Substitutions in a nanobody against an archaeal DUF5611 domain-containing protein

The starting design is this nanobody: QVQLVESGGGVVQPGRSLRLSCAASGFIVFFFTMGWYRQAPGKQRELVASISSLNDVTNYADSVKGRFTISRDNSKNTMYLQMNSLKPEDTAVYYCARSLFLIALRESDYRYWGQGTQVTVSS

It sits against a largely helical surface of its target, a DUF5611 domain-containing protein: MADAMTHFDIKKGWFSKIDGGNLKTLMEEVFGSVKEEGELLVSSYGAMARIEAKIVSKTVLDVATTNVDDTKALSDEEILNSKRKLNEFLEKATGFDAKARMKRAQQKAKKGEL

Modelled complex:
Amino acid sequence: MADAMTHFDIKKGWFSKIDGGNLKTLMEEVFGSVKEEGELLVSSYGAMARIEAKIVSKTVLDVATTNVDDTKALSDEEILNSKRKLNEFLEKATGFDAKARMKRAQQKAKKGEL
Amino acid sequence: QVQLVESGGGVVQPGRSLRLSCAASGFIVFFFTMGWYRQAPGKQRELVASISSLNDVTNYADSVKGRFTISRDNSKNTMYLQMNSLKPEDTAVYYCARSLFLIALRESDYRYWGQGTQVTVSS
Repeated sequence: MADAMTHFDIKKGWFSKIDGGNLKTLMEEVFGSVKEEGELLVSSYGAMARIEAKIVSKTVLDVATTNVDDTKALSDEEILNSKRKLNEFLEKATGFDAKARMKRAQQKAKKGEL
Repeated sequence: QVQLVESGGGVVQPGRSLRLSCAASGFIVFFFTMGWYRQAPGKQRELVASISSLNDVTNYADSVKGRFTISRDNSKNTMYLQMNSLKPEDTAVYYCARSLFLIALRESDYRYWGQGTQVTVSS
């Protein structure tokens, strides 16, 4: 129930694509806006009122989202479009698509590393 | 048509186990964040367990942690809740739920709900 960020693996050799201000540029490209709040980069898009991202290391990206308060006002398609955008961002930022990220997470769960 | 159908509820003595099933149709369970909620008489519905489509991470209410396990079987398109060491306080109607959000932390993030299955724990 905590609002802890989710740790996402960054593909070996992919870090240079988000280092040096590139993550901020990517968030602006995908979500249409970005701002800095301390170590966090923050965007919003569609059904996600707040999207927070932070590079933790060369191999870990942290991401958290806060959905809009009134989700009943949204259509299914508006929510699913927001899901697609988040998946697009995560693939471009980490080098892993959704299927690969799930597979990696399942391996970590078997080892107890989640 | 999206459907969620819970089964496996019943009346059991304290300390016993039950396994709830949530059979899904109209979507692939693996691709969506799913949750189990429960509602005891006179109380608000509360999260029991969830399993994220984002990273397959599970979350549990403190009151059930270590006793309950959420899981999915992709071949049967079914989600489960294994409930061990049941207590009278676990008595409730149990609902499975599906969220369209990639990250779903609140009950209002879940749009699709089953009809519920009754679990009663009494001596």

Every structure and binding outcome here is predicted by computation, not measured. Numbering is sequential along each chain, and residues belong to the binder unless marked as the target's.

In CDR1, F30 rests on target M102 and Q106. In CDR2, L54 covers target T6 and F8. CDR3 lays L100, F101 and L102 along the helix bearing target I79 and K83, while R111 and Y112 engage target D76. This design is the first incumbent, the running best from which each trial is made and against which it is judged.

Problem 1. What's the likely effect of N to D at position 55?

Solution. Likely no real change. In CDR2, N55 only grazes target T6, M102, A105 and L114, and aspartate grazes target T6 and A105. Such loose contact seems indifferent to charge. The incumbent stays.

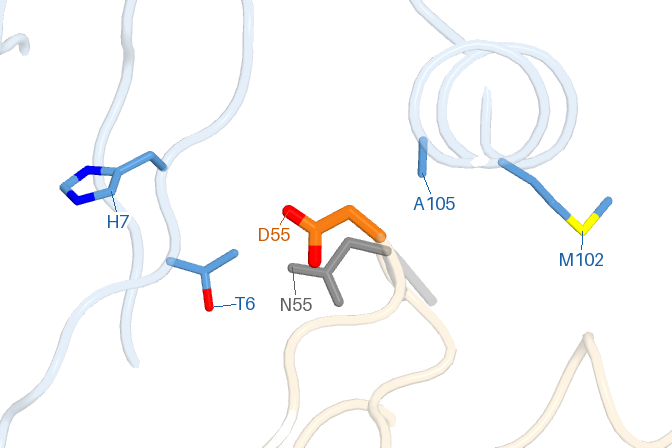
N (gray) to D (orange) at position 55, with target T6, H7, M102 and A105 (blue). Only one of the repeated predictions is pictured each time, with dashes for its possible hydrogen bonds; the text follows the consensus of the predictions, so the two can differ.

Problem 2. What's the predicted effect on binding of D to N at position 56?

Solution. Neutral. D56 lies against target M102 and Q106, whereas asparagine leans on target A105. The negative charge appears dispensable, but the substitution is not kept.

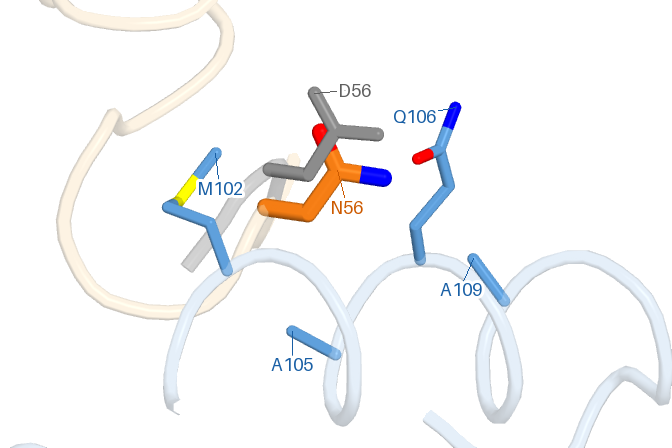
D to N at position 56, with target M102, A105, Q106 and A109.

Problem 3. What would you expect from S to K at position 53 with F to Y at position 101?

Solution. Expect weaker binding. S53 brushes target M102, and F101 nestles among target A47, N67, T71 and I79. Neither replacement holds a contact, and the binder shifts, pulling L54 off target T6 and F8. Lysine's size and charge or tyrosine's hydroxyl could be responsible. Both are dropped.

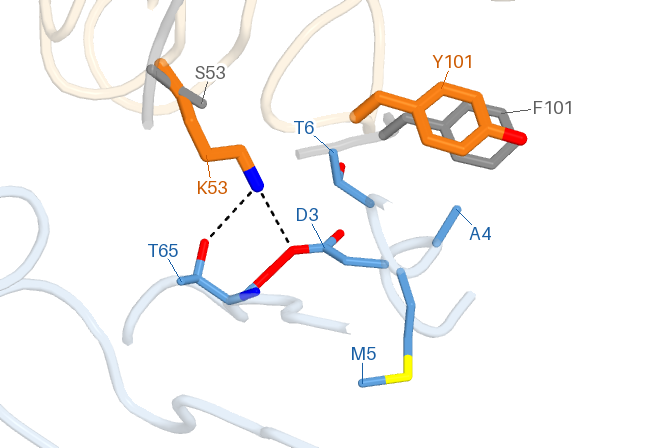
S to K at position 53 and F to Y at position 101, old binder overlaid on the new pose, with target D3, A4, M5, T6 and T65.

Problem 4. What's the likely effect of S to G at position 108?

Solution. Likely little change. This CDR3 residue hydrogen-bonds to target T71 through its backbone, which glycine does too, so the side chain seems unnecessary. The incumbent keeps serine.

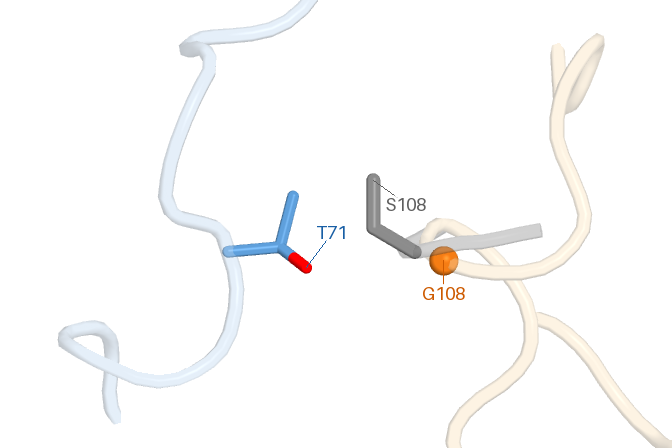
S to G at position 108, with target T71.

Problem 5. What's the predicted effect of I to T at position 28 with R to S at position 106?

Solution. Positive. Position 28 in CDR1 has no lasting target contact before or after. In CDR3, R106 gives up a salt bridge to target D69 and a hydrogen bond to the backbone of target V68, and serine replaces neither.

Elsewhere, F32 gains target L80, and N55 now packs against and hydrogen-bonds to target T6, while L54, F101 and I103 lose target T6, A47 and T65, respectively. This resettling may explain the gain, though neither substitution can be credited alone. Both enter the new incumbent.

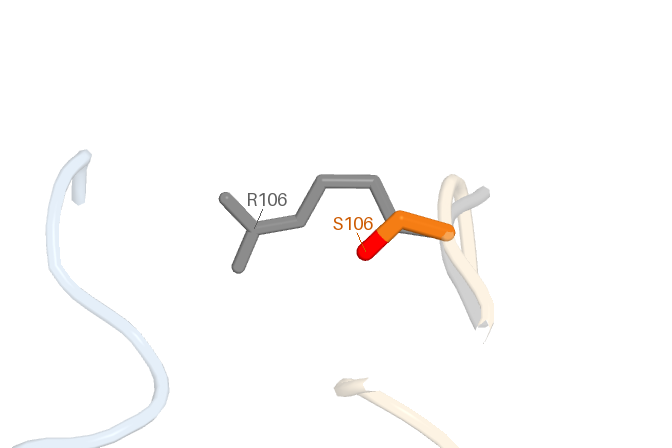
R to S at position 106, old binder overlaid on the new pose, with no target residue nearby.

Problem 6. What would you expect from F to I at position 30 with N to D at position 55?

Solution. Expect much weaker binding. The pair alters both the ring on target M102 and Q106 and the amide bonded to target T6, and the variant cannot be placed reliably. This trial cannot apportion the loss, and neither substitution is kept.

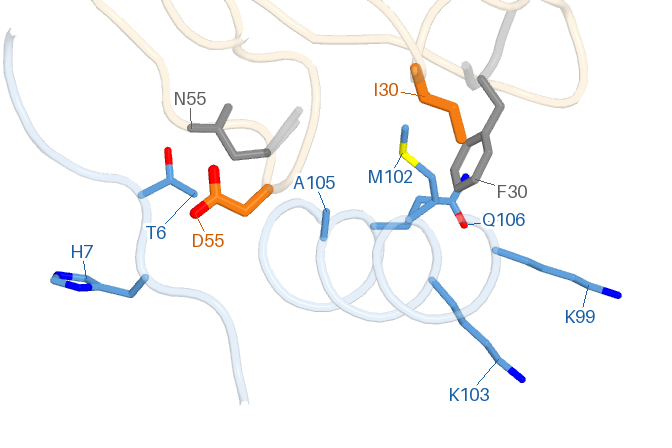
F to I at position 30 and N to D at position 55, with target T6, M102, A105 and Q106.

Problem 7. What's the likely effect of L to D at position 100?

Solution. Likely a loss in binding. Leucine lies across target D76, I79 and L80, whereas aspartate only skims target A4 in a different pose. A carboxylate probably suits neither the hydrophobic patch nor its acidic neighbor. Leucine stays.

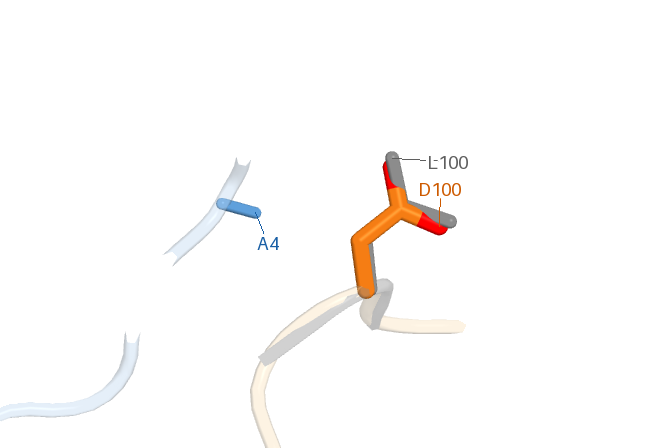
L to D at position 100, old binder overlaid on the new pose, with target A4.

Problem 8. Briefly, what's the predicted effect of S to Q at position 53 with R to Q at position 111?

Solution. Strongly negative. R111 forms a salt bridge with target D76 and hydrogen-bonds to the backbone of target T71 and L74. Q111 holds nothing steadily, and the pose changes. Q53 gains hydrogen bonds to target T65 and K83, apparently without compensating. The pair is discarded.

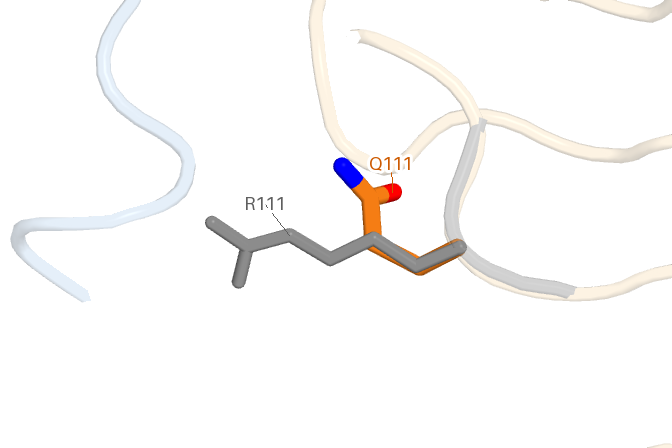
R to Q at position 111, old binder overlaid on the new pose, with no target residue nearby.

Problem 9. What would you expect from N to D at position 55 alone, on the present incumbent?

Solution. Expect far weaker binding, with no dependable pose. In the first trial N55 hardly met the target, but here it hydrogen-bonds to target T6. Aspartate adds charge and cannot donate a hydrogen bond from its side chain, which plausibly matters only once the contact is close. Asparagine stays.

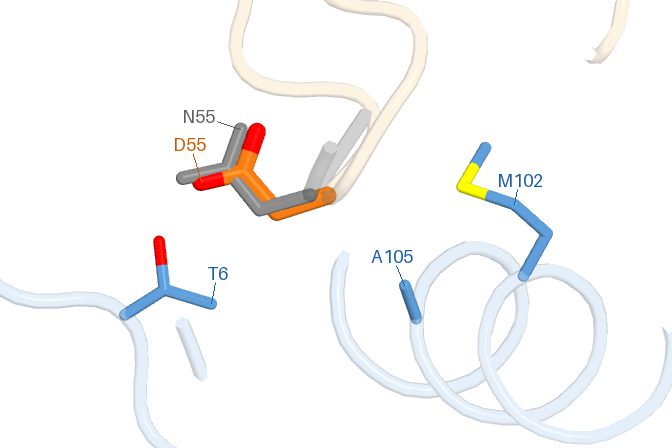
N to D at position 55, overlaid on the earlier pose, with target T6, M102 and A105.

Problem 10. What's the likely effect of R to S at position 111?

Solution. Likely a large loss in binding. No convincing pose emerges. Serine is uncharged and presumably too short to link target D76 with the backbone of target T71 and L74. Glutamine also lacks the charge, which may help explain the eighth trial. Arginine stays.

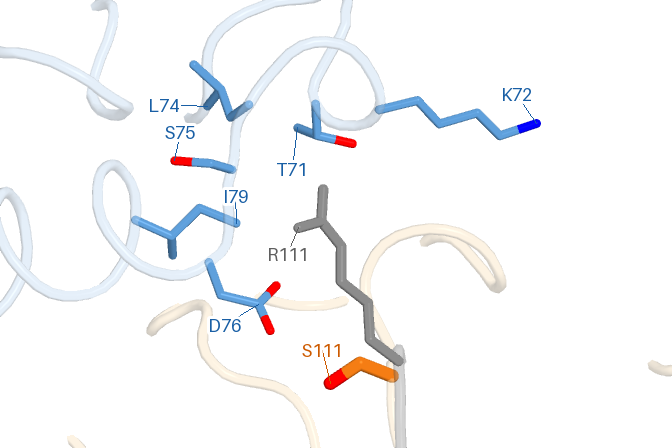
R to S at position 111, with target T71, L74, D76 and I79.

Problem 11. Briefly, what's the predicted effect of D to T at position 56 with F to P at position 101?

Solution. Strongly negative. In the incumbent, D56 meets target A105 and Q106, and F101 covers target T71, L74 and I79. The variant's placement is uncertain. Proline removes the aromatic surface and may distort CDR3, though threonine could contribute too. Both are dropped.

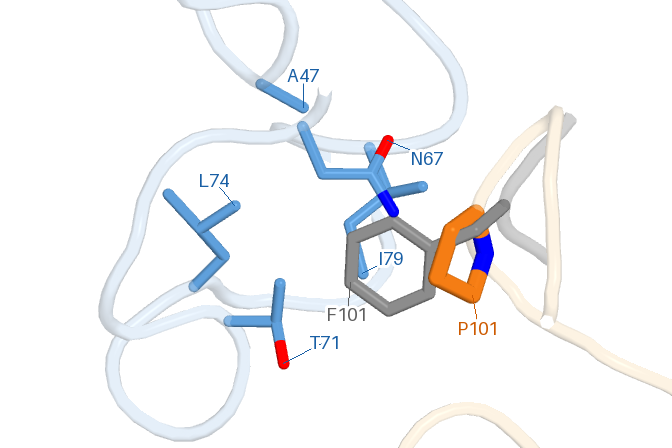
F to P at position 101, overlaid on the earlier pose, with target T71, L74 and I79.

Problem 12. What would you expect from L to T at position 102?

Solution. Expect stronger binding, probably. Leucine presses on target K83 and L86, while threonine only brushes the latter, and F32 gains contact with target K83. The smaller side chain may make room for that ring. This variant becomes the incumbent.

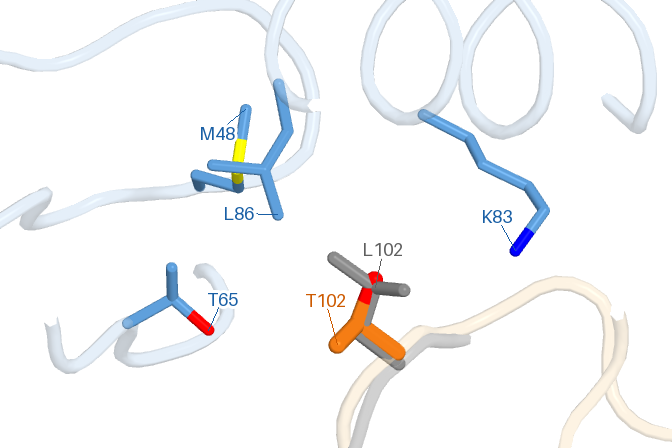
L to T at position 102, with target M48, T65, K83 and L86.

Problem 13. What's the likely effect of F to I at position 30 alone?

Solution. Likely a large loss in binding, leaving no reliable pose. Isoleucine is still hydrophobic, but its branched shape probably cannot match a flat ring lying on target M102 and Q106. The incumbent stands.

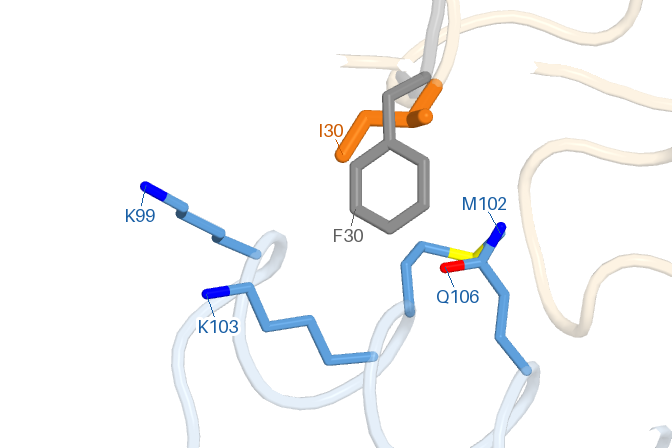
F to I at position 30, overlaid on the earlier pose, with target K99, M102, K103 and Q106.

Problem 14. Briefly, what's the predicted effect of M to E at position 34?

Solution. Strongly negative. The pose changes, yet neither residue steadily touches the target, so contacts offer no explanation. This position usually faces a nanobody's core, where a charge could unsettle CDR1. Methionine stays.

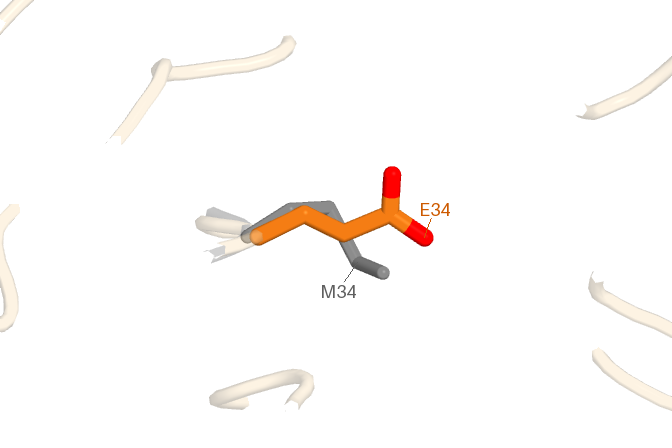
M to E at position 34, old binder overlaid on the new pose, with no target residue nearby.

Problem 15. What would you expect from F to W at position 30 with N to K at position 55?

Solution. Expect much weaker binding. The variant has no trustworthy placement. Tryptophan may be too bulky against target M102 and Q106, or lysine too long to reproduce the bond to target T6. Neither is kept.

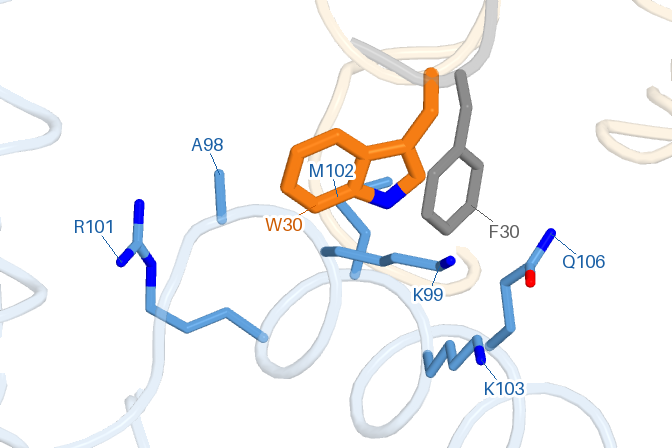
F to W at position 30, overlaid on the earlier pose, with target K99, M102 and Q106.

Problem 16. What's the likely effect of F to A at position 32?

Solution. Likely a large loss in binding. The CDR1 ring rests on target L80 and K83, contacts that alanine loses. F31 gains target M102 and D56 bonds to target Q106, but the hydrogen bond from N55 to target T6 disappears, suggesting that F32 also positions the wider interface. Phenylalanine stays.

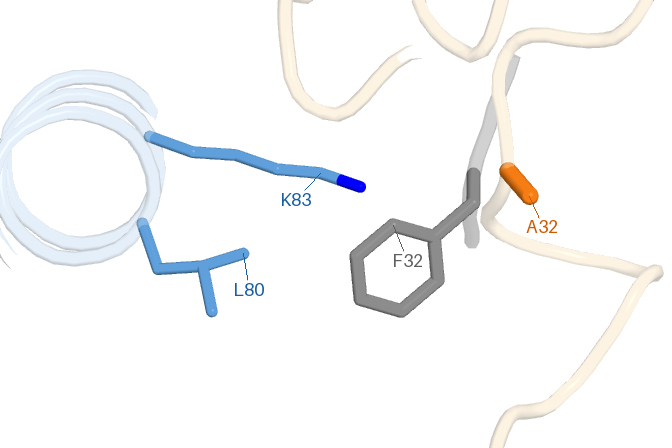
F to A at position 32, with target L80 and K83.

Problem 17. Briefly, what's the predicted effect of D to P at position 109 with Y to F at position 112?

Solution. Strongly negative. In CDR3, D109 hydrogen-bonds to target T71 and Y112 to target D76. Both replacements lack the necessary polar groups, proline may also bend the loop, and no clear pose results. The effects cannot be separated, and the incumbent stands.

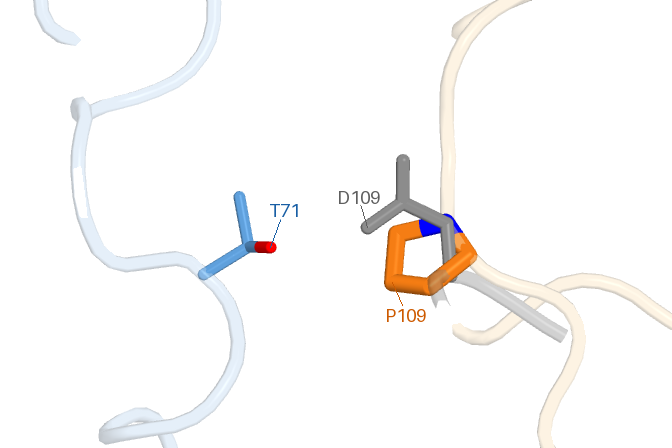
D to P at position 109, overlaid on the earlier pose, with target T71.

The best design overall carries I to T at position 28, R to S at position 106 and L to T at position 102. It has a confidently modelled interface and far better predicted binding than the start.

Its sequence is: QVQLVESGGGVVQPGRSLRLSCAASGFTVFFFTMGWYRQAPGKQRELVASISSLNDVTNYADSVKGRFTISRDNSKNTMYLQMNSLKPEDTAVYYCARSLFTIALSESDYRYWGQGTQVTVSS

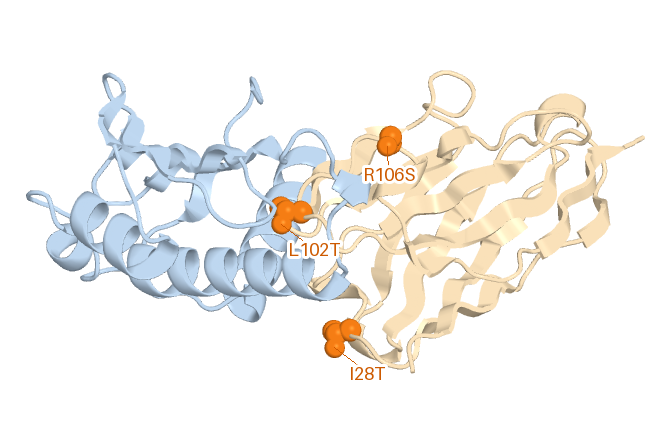
The final complex, with the target pale blue, the binder pale orange and side chains that differ from the start as orange spheres.

Against this target, the predictions favor phenylalanine at position 30 on target M102 and Q106, phenylalanine at 32 on target L80 and K83, and hydrophobic L100 beside target I79. They also favor a neutral amide at 55 for target T6, and a long, positive arginine at 111 for target D76 and the nearby backbone. F101, D109 and Y112 look worth keeping, though they are changed only in pairs. Threonine is preferred to leucine at 102, and T28 and S106 are favored together.

The predictions disfavor replacing the rings at 30 and 32 with smaller aliphatic groups, shortening and neutralizing R111, and placing an acid at 34, at 100, or at 55 once it engages target T6.